# Shaping a nanobody to a SnoaL-like protein

How does a binder hold a surface where oily and polar groups sit side by side? This site, on a SnoaL-like domain-containing protein from Actinomycetes, mixes aromatic rings and aliphatic side chains with charges and exposed backbone. Covering the oily parts can pay, but polar groups that lose their water need new partners.

The structures and binding effects described here are computed predictions, not experimental findings.

Target sequence: MTIQEARRRLEQYFAEHPPALSGQLYIGSEWWEDADDYLPYWGAREYIVDGRLEFNRMDNLAIFIDKRTGEVRREYFTPNFDKIAGMTRVDAPDA

Starting nanobody: QVQLVETGGGLVQPGGSLKLSCAASGSTSLINRMGWYRQAPGKQRELVATMSSRLIPYSEDSVKGRFTISRDNAKNTVYLQMNSLKPEDTAVYYCNAILKFDSTLHYWGQGTQVTVSS

Folding the sequences together gives this model.
Amino acid sequence: MTIQEARRRLEQYFAEHPPALSGQLYIGSEWWEDADDYLPYWGAREYIVDGRLEFNRMDNLAIFIDKRTGEVRREYFTPNFDKIAGMTRVDAPDA
Amino acid sequence: QVQLVETGGGLVQPGGSLKLSCAASGSTSLINRMGWYRQAPGKQRELVATMSSRLIPYSEDSVKGRFTISRDNAKNTVYLQMNSLKPEDTAVYYCNAILKFDSTLHYWGQGTQVTVSS
């Protein structure tokens, strides 16, 4: 699947599974990828865009989107650090 | 892994200036915020200033107008320009980095001593 299809898949996922955020959901244009997955950057707009530290997420979850199936997987960041550190940055602009 | 190396600490008279630098290496594309904390003897480590990868600054009220944070994303380096230094600013200054995907995970430098005395 393309990165724009993955962005739409993530938007649908969050509509069905609203994240526990203090603030407005923001899906950034800065993503990461490897051979198998996309990794979005997301969180509260107030934290990511405006720099308001009190809106920081209080979890360590990463969301992977499978490039073949579109499956959305929630995983802990720490066990996946080596995978994530090896991923390549990719742009996912809002269409 | 992210590694942080601070430079620029030292001894300075009240009213003087210092510029701290912190260079990051390793998984630097994962860094969201870089900044500075300080710890005075007998006190808890406290935030001084931080800057996001989008160059959005934050500074504590006690240092606003005297300290300026800046960041060079191409060099993965954050700076703290400290002016009008007071004896109360004496502390070990620690560089800090926070990642994009787990903001509860902090990386720390070894610290650099800033001493403000006559």

Residues are numbered sequentially along each chain, not by an antibody scheme. Every replacement is in the nanobody, whose binding loops are CDR1, CDR2 and CDR3. Each trial modifies the incumbent, the best design so far, and is compared with it.

## Phenylalanine 101 to methionine

Which binds more strongly, the Met101 variant or the incumbent? The incumbent, by a wide predicted margin. Phe101, in CDR3, nestles among target Trp32, Leu39, Tyr41, Phe77 and Ile84. With methionine, no reliable placement emerges, suggesting that a flexible chain cannot stand in for a flat ring.

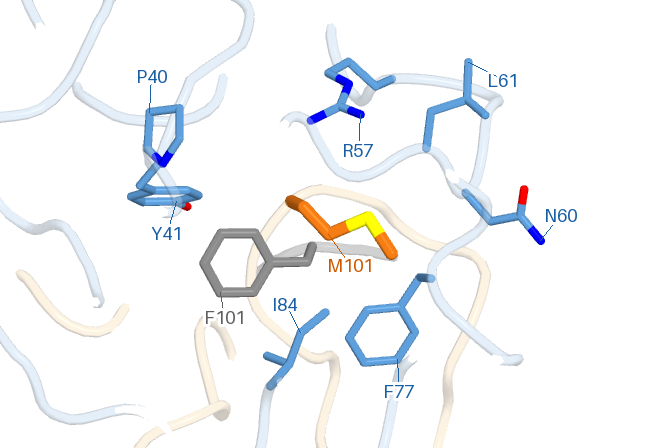
Phe101 to methionine, overlaid on the earlier pose near target Tyr41, Phe77 and Ile84, with the old side chain gray, the new one orange and target residues blue. Each close-up shows one of several predicted models, with close polar atoms joined by dashes; the text follows the consensus of the predictions, so the two can differ.

## Arginine 54 to tyrosine, isoleucine 56 to threonine

Is this CDR2 pair harmful or helpful? Neither; it is predicted to be roughly neutral. Tyr54 rests against target Ile48, as arginine did. Thr56 trades contact with target Gly51 for contact with Asp50 and a hydrogen bond to the Val49 backbone. That bond brings no evident net gain, and the incumbent stays.

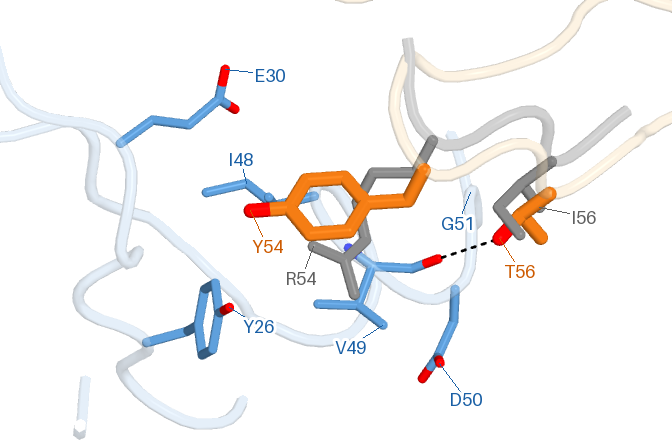
Arg54 to tyrosine and Ile56 to threonine, near target Ile48, Val49 and Asp50.

## Serine 27 to tyrosine, tyrosine 107 to glutamate

How do these replacements affect binding? Unfavourably: predicted binding suffers. Ser27 in CDR1 grazes target Phe81 and Ala85, and Tyr107 in CDR3 grazes Phe81. The variant has no trustworthy pose, so contacts cannot tell us whether added bulk or added charge is responsible.

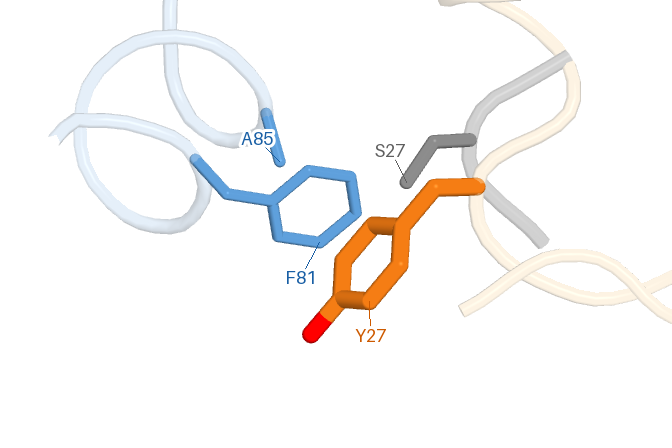
Ser27 to tyrosine, beside target Phe81 and Ala85.

## Asparagine 32 to histidine, arginine 54 to tyrosine

Would this pair bind any differently from the incumbent? Yes, more strongly in the prediction. In CDR1, Asn32 hydrogen-bonds to target Tyr41 and Tyr47. His32 keeps the Tyr41 bond and lays its ring against Tyr41, Tyr47 and Ile48. Tyr54 retains contact with target Ile48 and hydrogen-bonds to Glu30. Polar rings plausibly suit this mixed surface, though neither is tested alone. Both are carried forward.

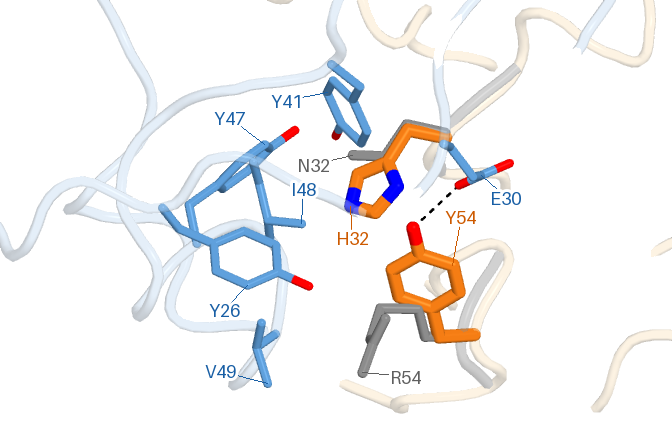
Asn32 to histidine and Arg54 to tyrosine, near target Glu30, Tyr41, Tyr47 and Ile48.

## Phenylalanine 101 to isoleucine

Would the nanobody bind better or worse with Ile101? Much worse, the model suggests. The ring's contacts in the pocket around target Trp32 and Phe77 give way to an uncertain pose. Isoleucine is thoroughly hydrophobic, so oiliness alone seems insufficient.

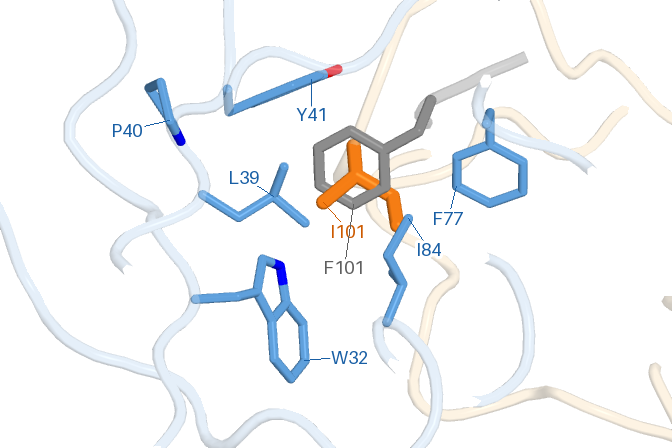
Phe101 to isoleucine, among target Trp32, Leu39, Tyr41 and Phe77.

## Phenylalanine 101 to alanine

What is the effect of Ala101? Negative, and strongly so in the prediction. Alanine still touches target Trp32 and Leu39 but loses Tyr41, Phe77 and Ile84. The nanobody shifts, and its His32 loses the hydrogen bond to target Tyr41. The ring apparently positions the other loops too.

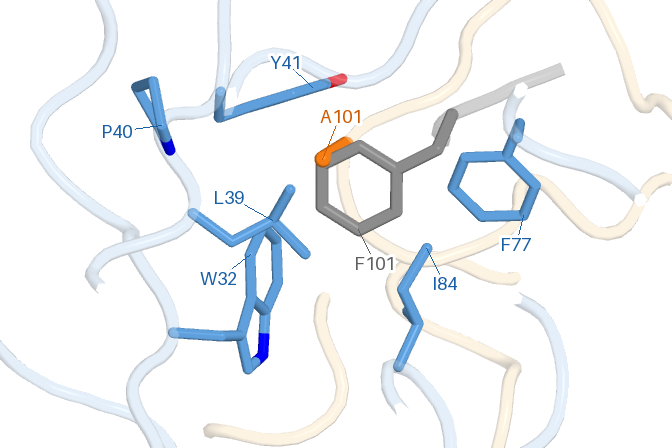
Phe101 to alanine, among target Trp32, Leu39, Tyr41 and Ile84.

## Serine 52 to asparagine, threonine 104 to glycine

Does this variant or the incumbent bind more strongly? The variant is predicted to. Ser52 in CDR2 has no steady partner, whereas the longer Asn52 hydrogen-bonds to the backbone of target Ile48 and Val49. Nanobody His32 also gains a bond to that Ile48 backbone. Gly104 in CDR3, like threonine, only skims the target near Asn60. The backbone bonds are a plausible explanation, but credit belongs to the pair, and both are kept.

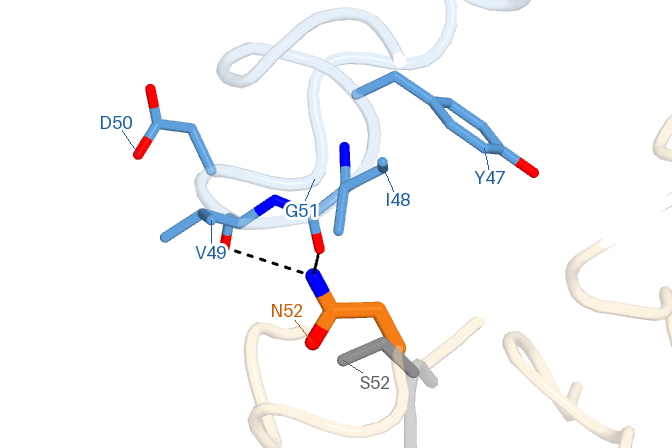
Ser52 to asparagine, beside target Ile48 and Val49.

## Isoleucine 98 to valine

Does Val98 help or harm the complex? It helps, according to the model, and joins the incumbent. Both side chains at this CDR3 position only brush target Tyr47, so direct contact explains little. Nanobody Leu105 gains contact with target Phe77, hinting that the smaller residue lets the loop settle differently.

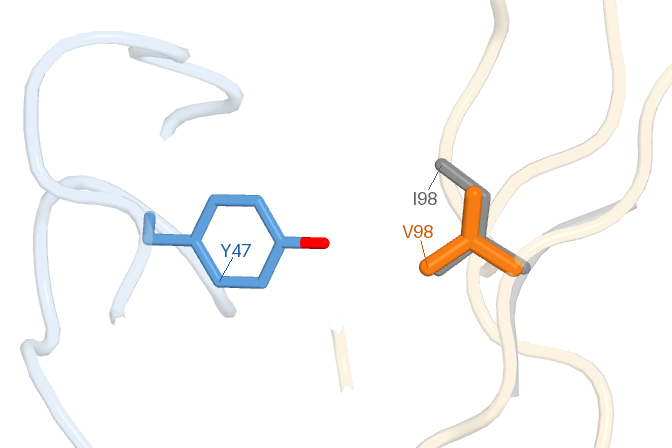
Ile98 to valine, near target Tyr47.

## Threonine 50 to arginine, aspartate 102 to threonine

What do these replacements do to binding? They are predicted to be highly unfavourable. Arg50 in CDR2 exchanges threonine's contact with target Leu53 for hydrogen bonds to the Ile48 and Val49 backbone. Thr102 in CDR3 gives up target Phe77 and bonds to Arg57. The pose shifts, and nanobody His32 loses its bonds to target Tyr41 and Ile48. New hydrogen bonds may be worth little when they displace established ones.

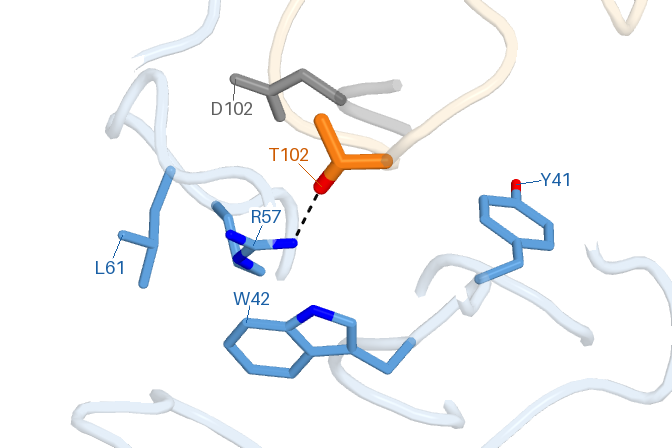
Asp102 to threonine near target Tyr41 and Arg57, with the old binder overlaid on the new pose.

## Arginine 33 to lysine, leucine 99 to tryptophan

Would binding differ with Lys33 and Trp99? Yes, it is expected to be far weaker. In CDR1, Lys33 keeps contact with target Leu53 but loses arginine's hydrogen bond and packing with Tyr47. In CDR3, Leu99 touches target Phe77, while Trp99 also reaches Phe81 and Ile84. Nanobody Leu105 loses Phe77, so the large ring may crowd its neighbours, though either replacement could be responsible.

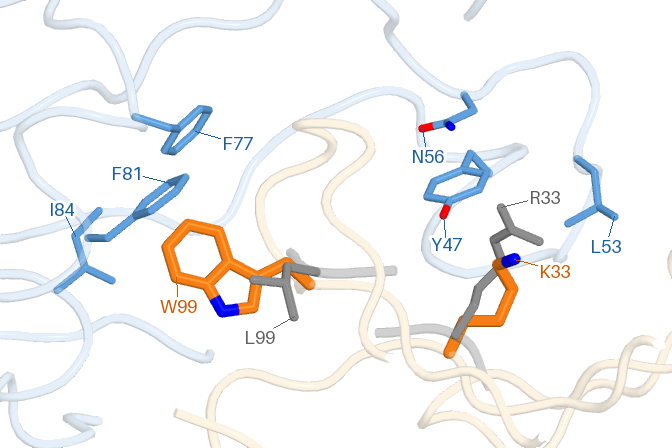
Arg33 to lysine and Leu99 to tryptophan, near target Tyr47, Leu53, Phe77 and Phe81.

## Arginine 33 to valine, isoleucine 56 to threonine

Is binding better or worse with Val33 and Thr56? Better, in the prediction, and both are carried forward. Valine gives up arginine's hydrogen bond to target Tyr47 but still touches Tyr47 and Leu53, a patch that plausibly suits a compact, oily side chain. Thr56 keeps contact with target Asp50 and adds a bond to the Val49 backbone. Nanobody Tyr54 also re-forms its bond to target Glu30. The two contributions cannot be separated.

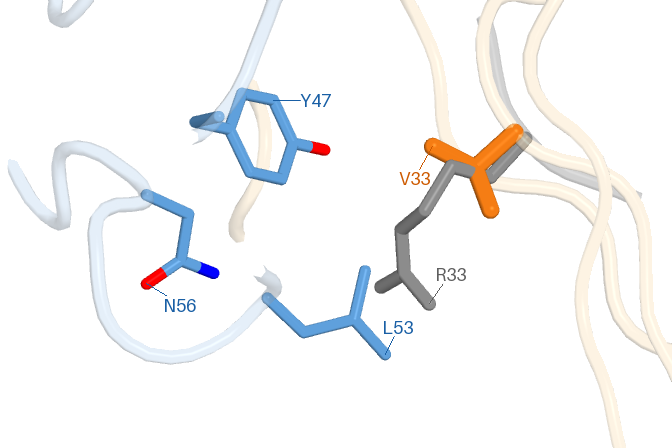
Arg33 to valine, beside target Tyr47 and Leu53.

## Threonine 56 to serine

What is the effect of Ser56? Negative, the model says. Serine keeps both the bond to the target's Val49 backbone and the contact with Asp50. Elsewhere, nanobody Val33 loses target Leu53, and Tyr54 loses its bond to Glu30. Threonine's extra methyl group may help hold the loop in position.

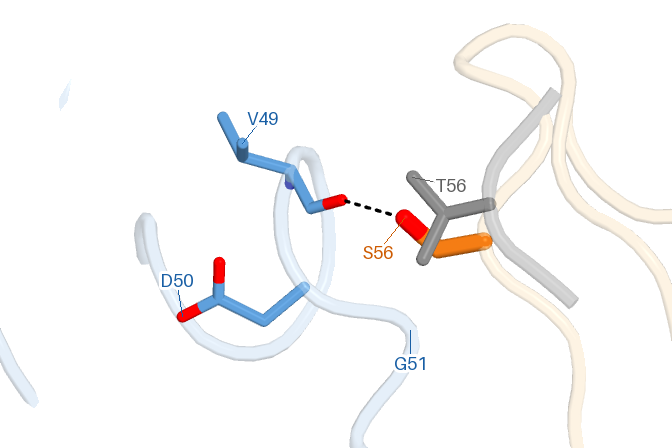
Thr56 to serine, beside target Val49, Asp50 and Gly51.

## Tyrosine 54 to aspartate, leucine 99 to tryptophan

Which ranks higher for binding, this variant or the incumbent? The incumbent is predicted to bind far more strongly. Asp54 loses tyrosine's hold on target Glu30 and Ile48, and its charge is a poor match for glutamate. Trp99 keeps target Phe77, adds Phe81 and bonds through its backbone to Tyr47. Both variants containing Trp99 fare badly, but neither isolates it.

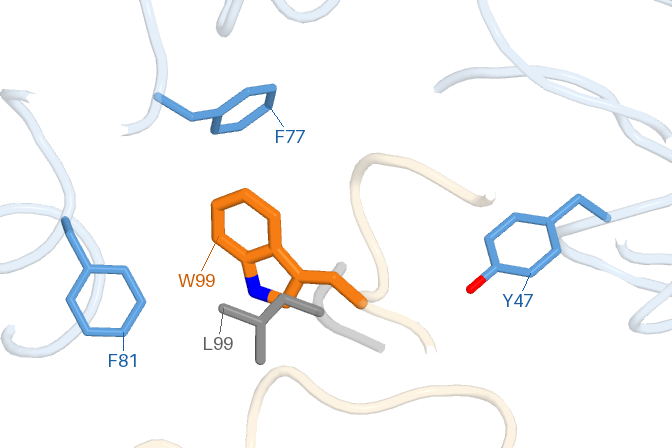
Leu99 to tryptophan, near target Tyr47, Phe77 and Phe81.

## Serine 29 to phenylalanine

Is Phe29 in CDR1 helpful or harmful? Harmful, as modelled. The ring keeps serine's contact with target Trp32 and reaches Ala85. However, nanobody Val33 loses target Leu53, and Tyr54 loses its Glu30 bond. Extra bulk at this edge may nudge other contacts out of place.

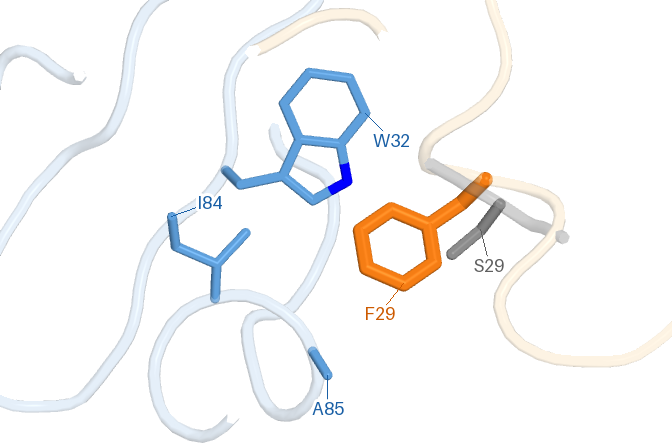
Ser29 to phenylalanine, near target Trp32, Ile84 and Ala85.

## Leucine 30 to glutamine, valine 98 to leucine

How would you characterise this pair's effect? Very unfavourable for predicted binding. Leu30 in CDR1 covers target Phe81 and Ala85, and glutamine swaps that cover for a hydrogen bond to the Ile84 backbone. Leu98 remains on the fringe near target Tyr47, while neighbouring Leu99 loses target Phe77. Lost hydrophobic contact is a likely cost, and either replacement may contribute.

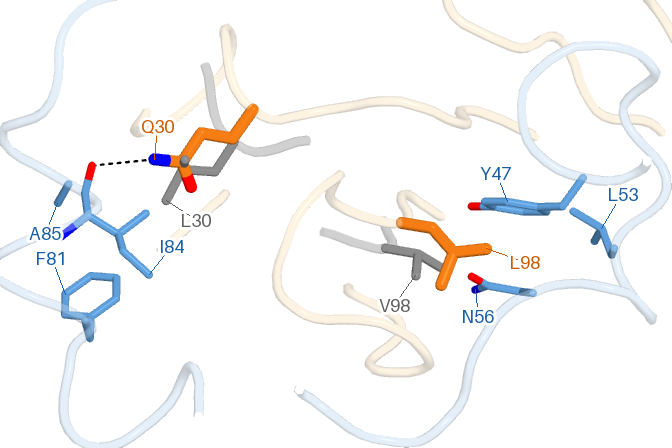
Leu30 to glutamine and Val98 to leucine, near target Tyr47, Phe81, Ile84 and Ala85.

## Histidine 32 to tryptophan, threonine 50 to serine

Would these replacements change how the nanobody binds? Yes, it is predicted to bind much more weakly. Trp32 keeps histidine's contacts with target Tyr41, Tyr47 and Ile48, except for the Ile48 backbone bond. Nanobody Asn52 and Tyr54 lose hydrogen bonds too. Ser50, like threonine, merely skirts target Leu53. The larger ring may push CDR2 away, although serine could share the responsibility.

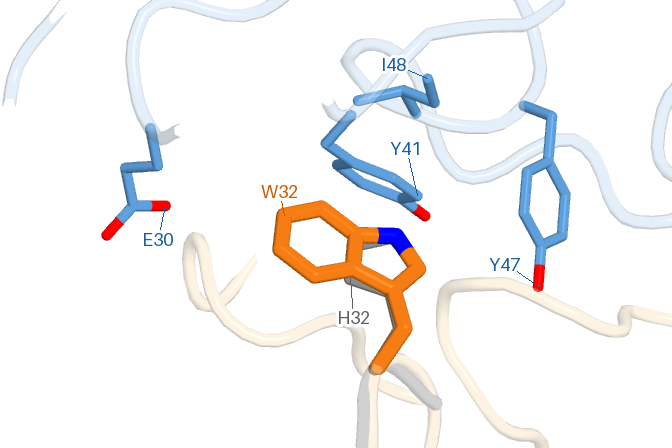
His32 to tryptophan, near target Glu30, Tyr41, Tyr47 and Ile48.

## Phenylalanine 101 to asparagine, leucine 105 to isoleucine

Would binding be better or worse after these CDR3 replacements? Far worse, by prediction. Asn101 forms backbone-mediated bonds with target Arg57 and Leu61 but abandons Trp32, Tyr41 and Ile84. Ile105 keeps target Phe77 and adds Phe81. The pose shifts, as with Ala101, which fits the idea that the ring anchors the complex.

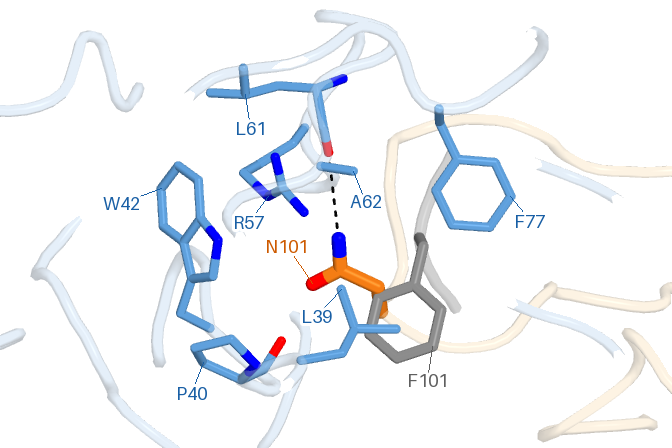
Phe101 to asparagine, near target Leu39, Arg57, Leu61 and Phe77.

## Tyrosine 58 to aspartate

What does Asp58 in CDR2 do to binding? Negative, with a large predicted loss. Both residues make only glancing contact with target Gly51, so local contacts do not explain the result. Farther away, nanobody Asp102 loses target Phe77 and Ser103 loses Tyr47, suggesting an indirect effect.

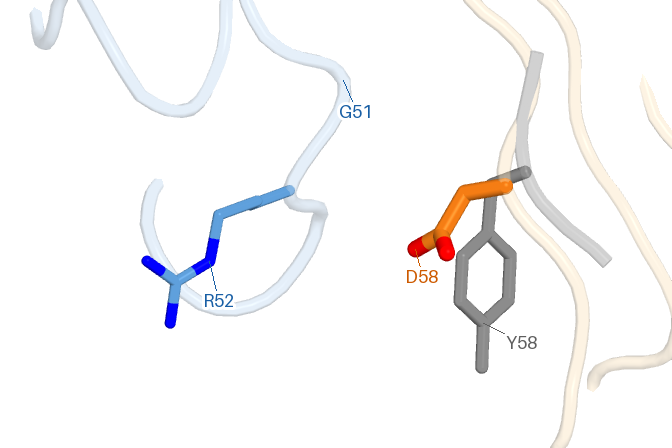
Tyr58 to aspartate, near target Gly51 and Arg52.

## Leucine 105 to phenylalanine

Which is the stronger binder, the Phe105 variant or the incumbent? Neither; they look equivalent in the prediction. Leu105 touches target Phe77, while phenylalanine finds no steady partner. That contact appears dispensable, and the incumbent stays.

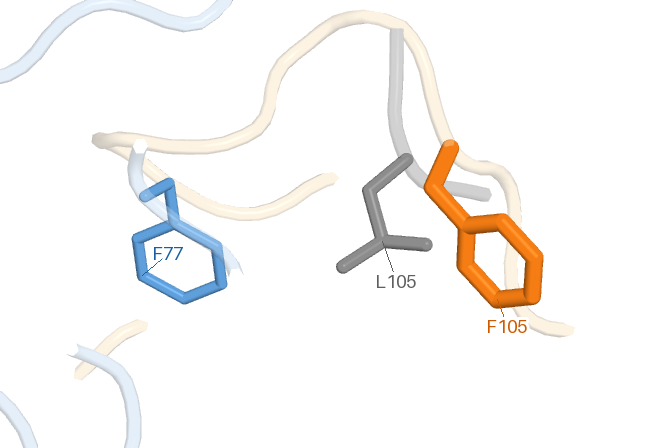
Leu105 to phenylalanine, near target Phe77.

## What this target wants

The best design carries His32, Val33, Asn52, Tyr54, Thr56, Val98 and Gly104. Its interface is modelled with confidence, and it is predicted to bind far better than the starting nanobody.

Final nanobody: QVQLVETGGGLVQPGGSLKLSCAASGSTSLIHVMGWYRQAPGKQRELVATMNSYLTPYSEDSVKGRFTISRDNAKNTVYLQMNSLKPEDTAVYYCNAVLKFDSGLHYWGQGTQVTVSS

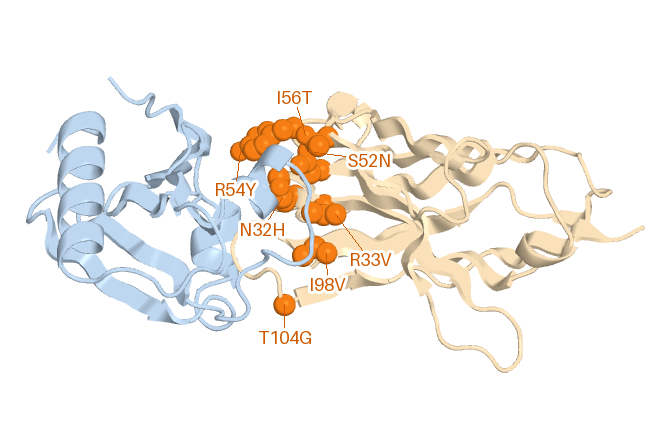
The final complex, with the target pale blue, the nanobody pale orange and side chains that differ from the start as orange spheres.

Above all, the predictions favour phenylalanine at nanobody position 101, in the pocket formed by target Trp32, Leu39, Tyr41, Phe77 and Ile84. Around it, the best design keeps moderate hydrophobic side chains: Leu30 against target Phe81 and Ala85, Leu99 against Phe77, and Val33 against Tyr47 and Leu53. Valine is preferred to isoleucine at position 98.

Along the target's exposed backbone at Ile48 and Val49, the predictions favour compact hydrogen-bonding groups, supplied by nanobody His32, Asn52 and Thr56. Target Glu30 is met by a hydrogen bond from Tyr54 and a salt bridge from Lys100. Several of these residues arrived in pairs, so their individual worth is uncertain.

The predictions argue against replacing Phe101, trimming Thr56 to serine, and placing phenylalanine at 29 or aspartate at 58. More tentatively, they discourage tryptophan at 32 or 99, glutamine at 30, arginine at 50 and aspartate at 54. Judge each new contact by what the rest of the interface gives up to make room for it.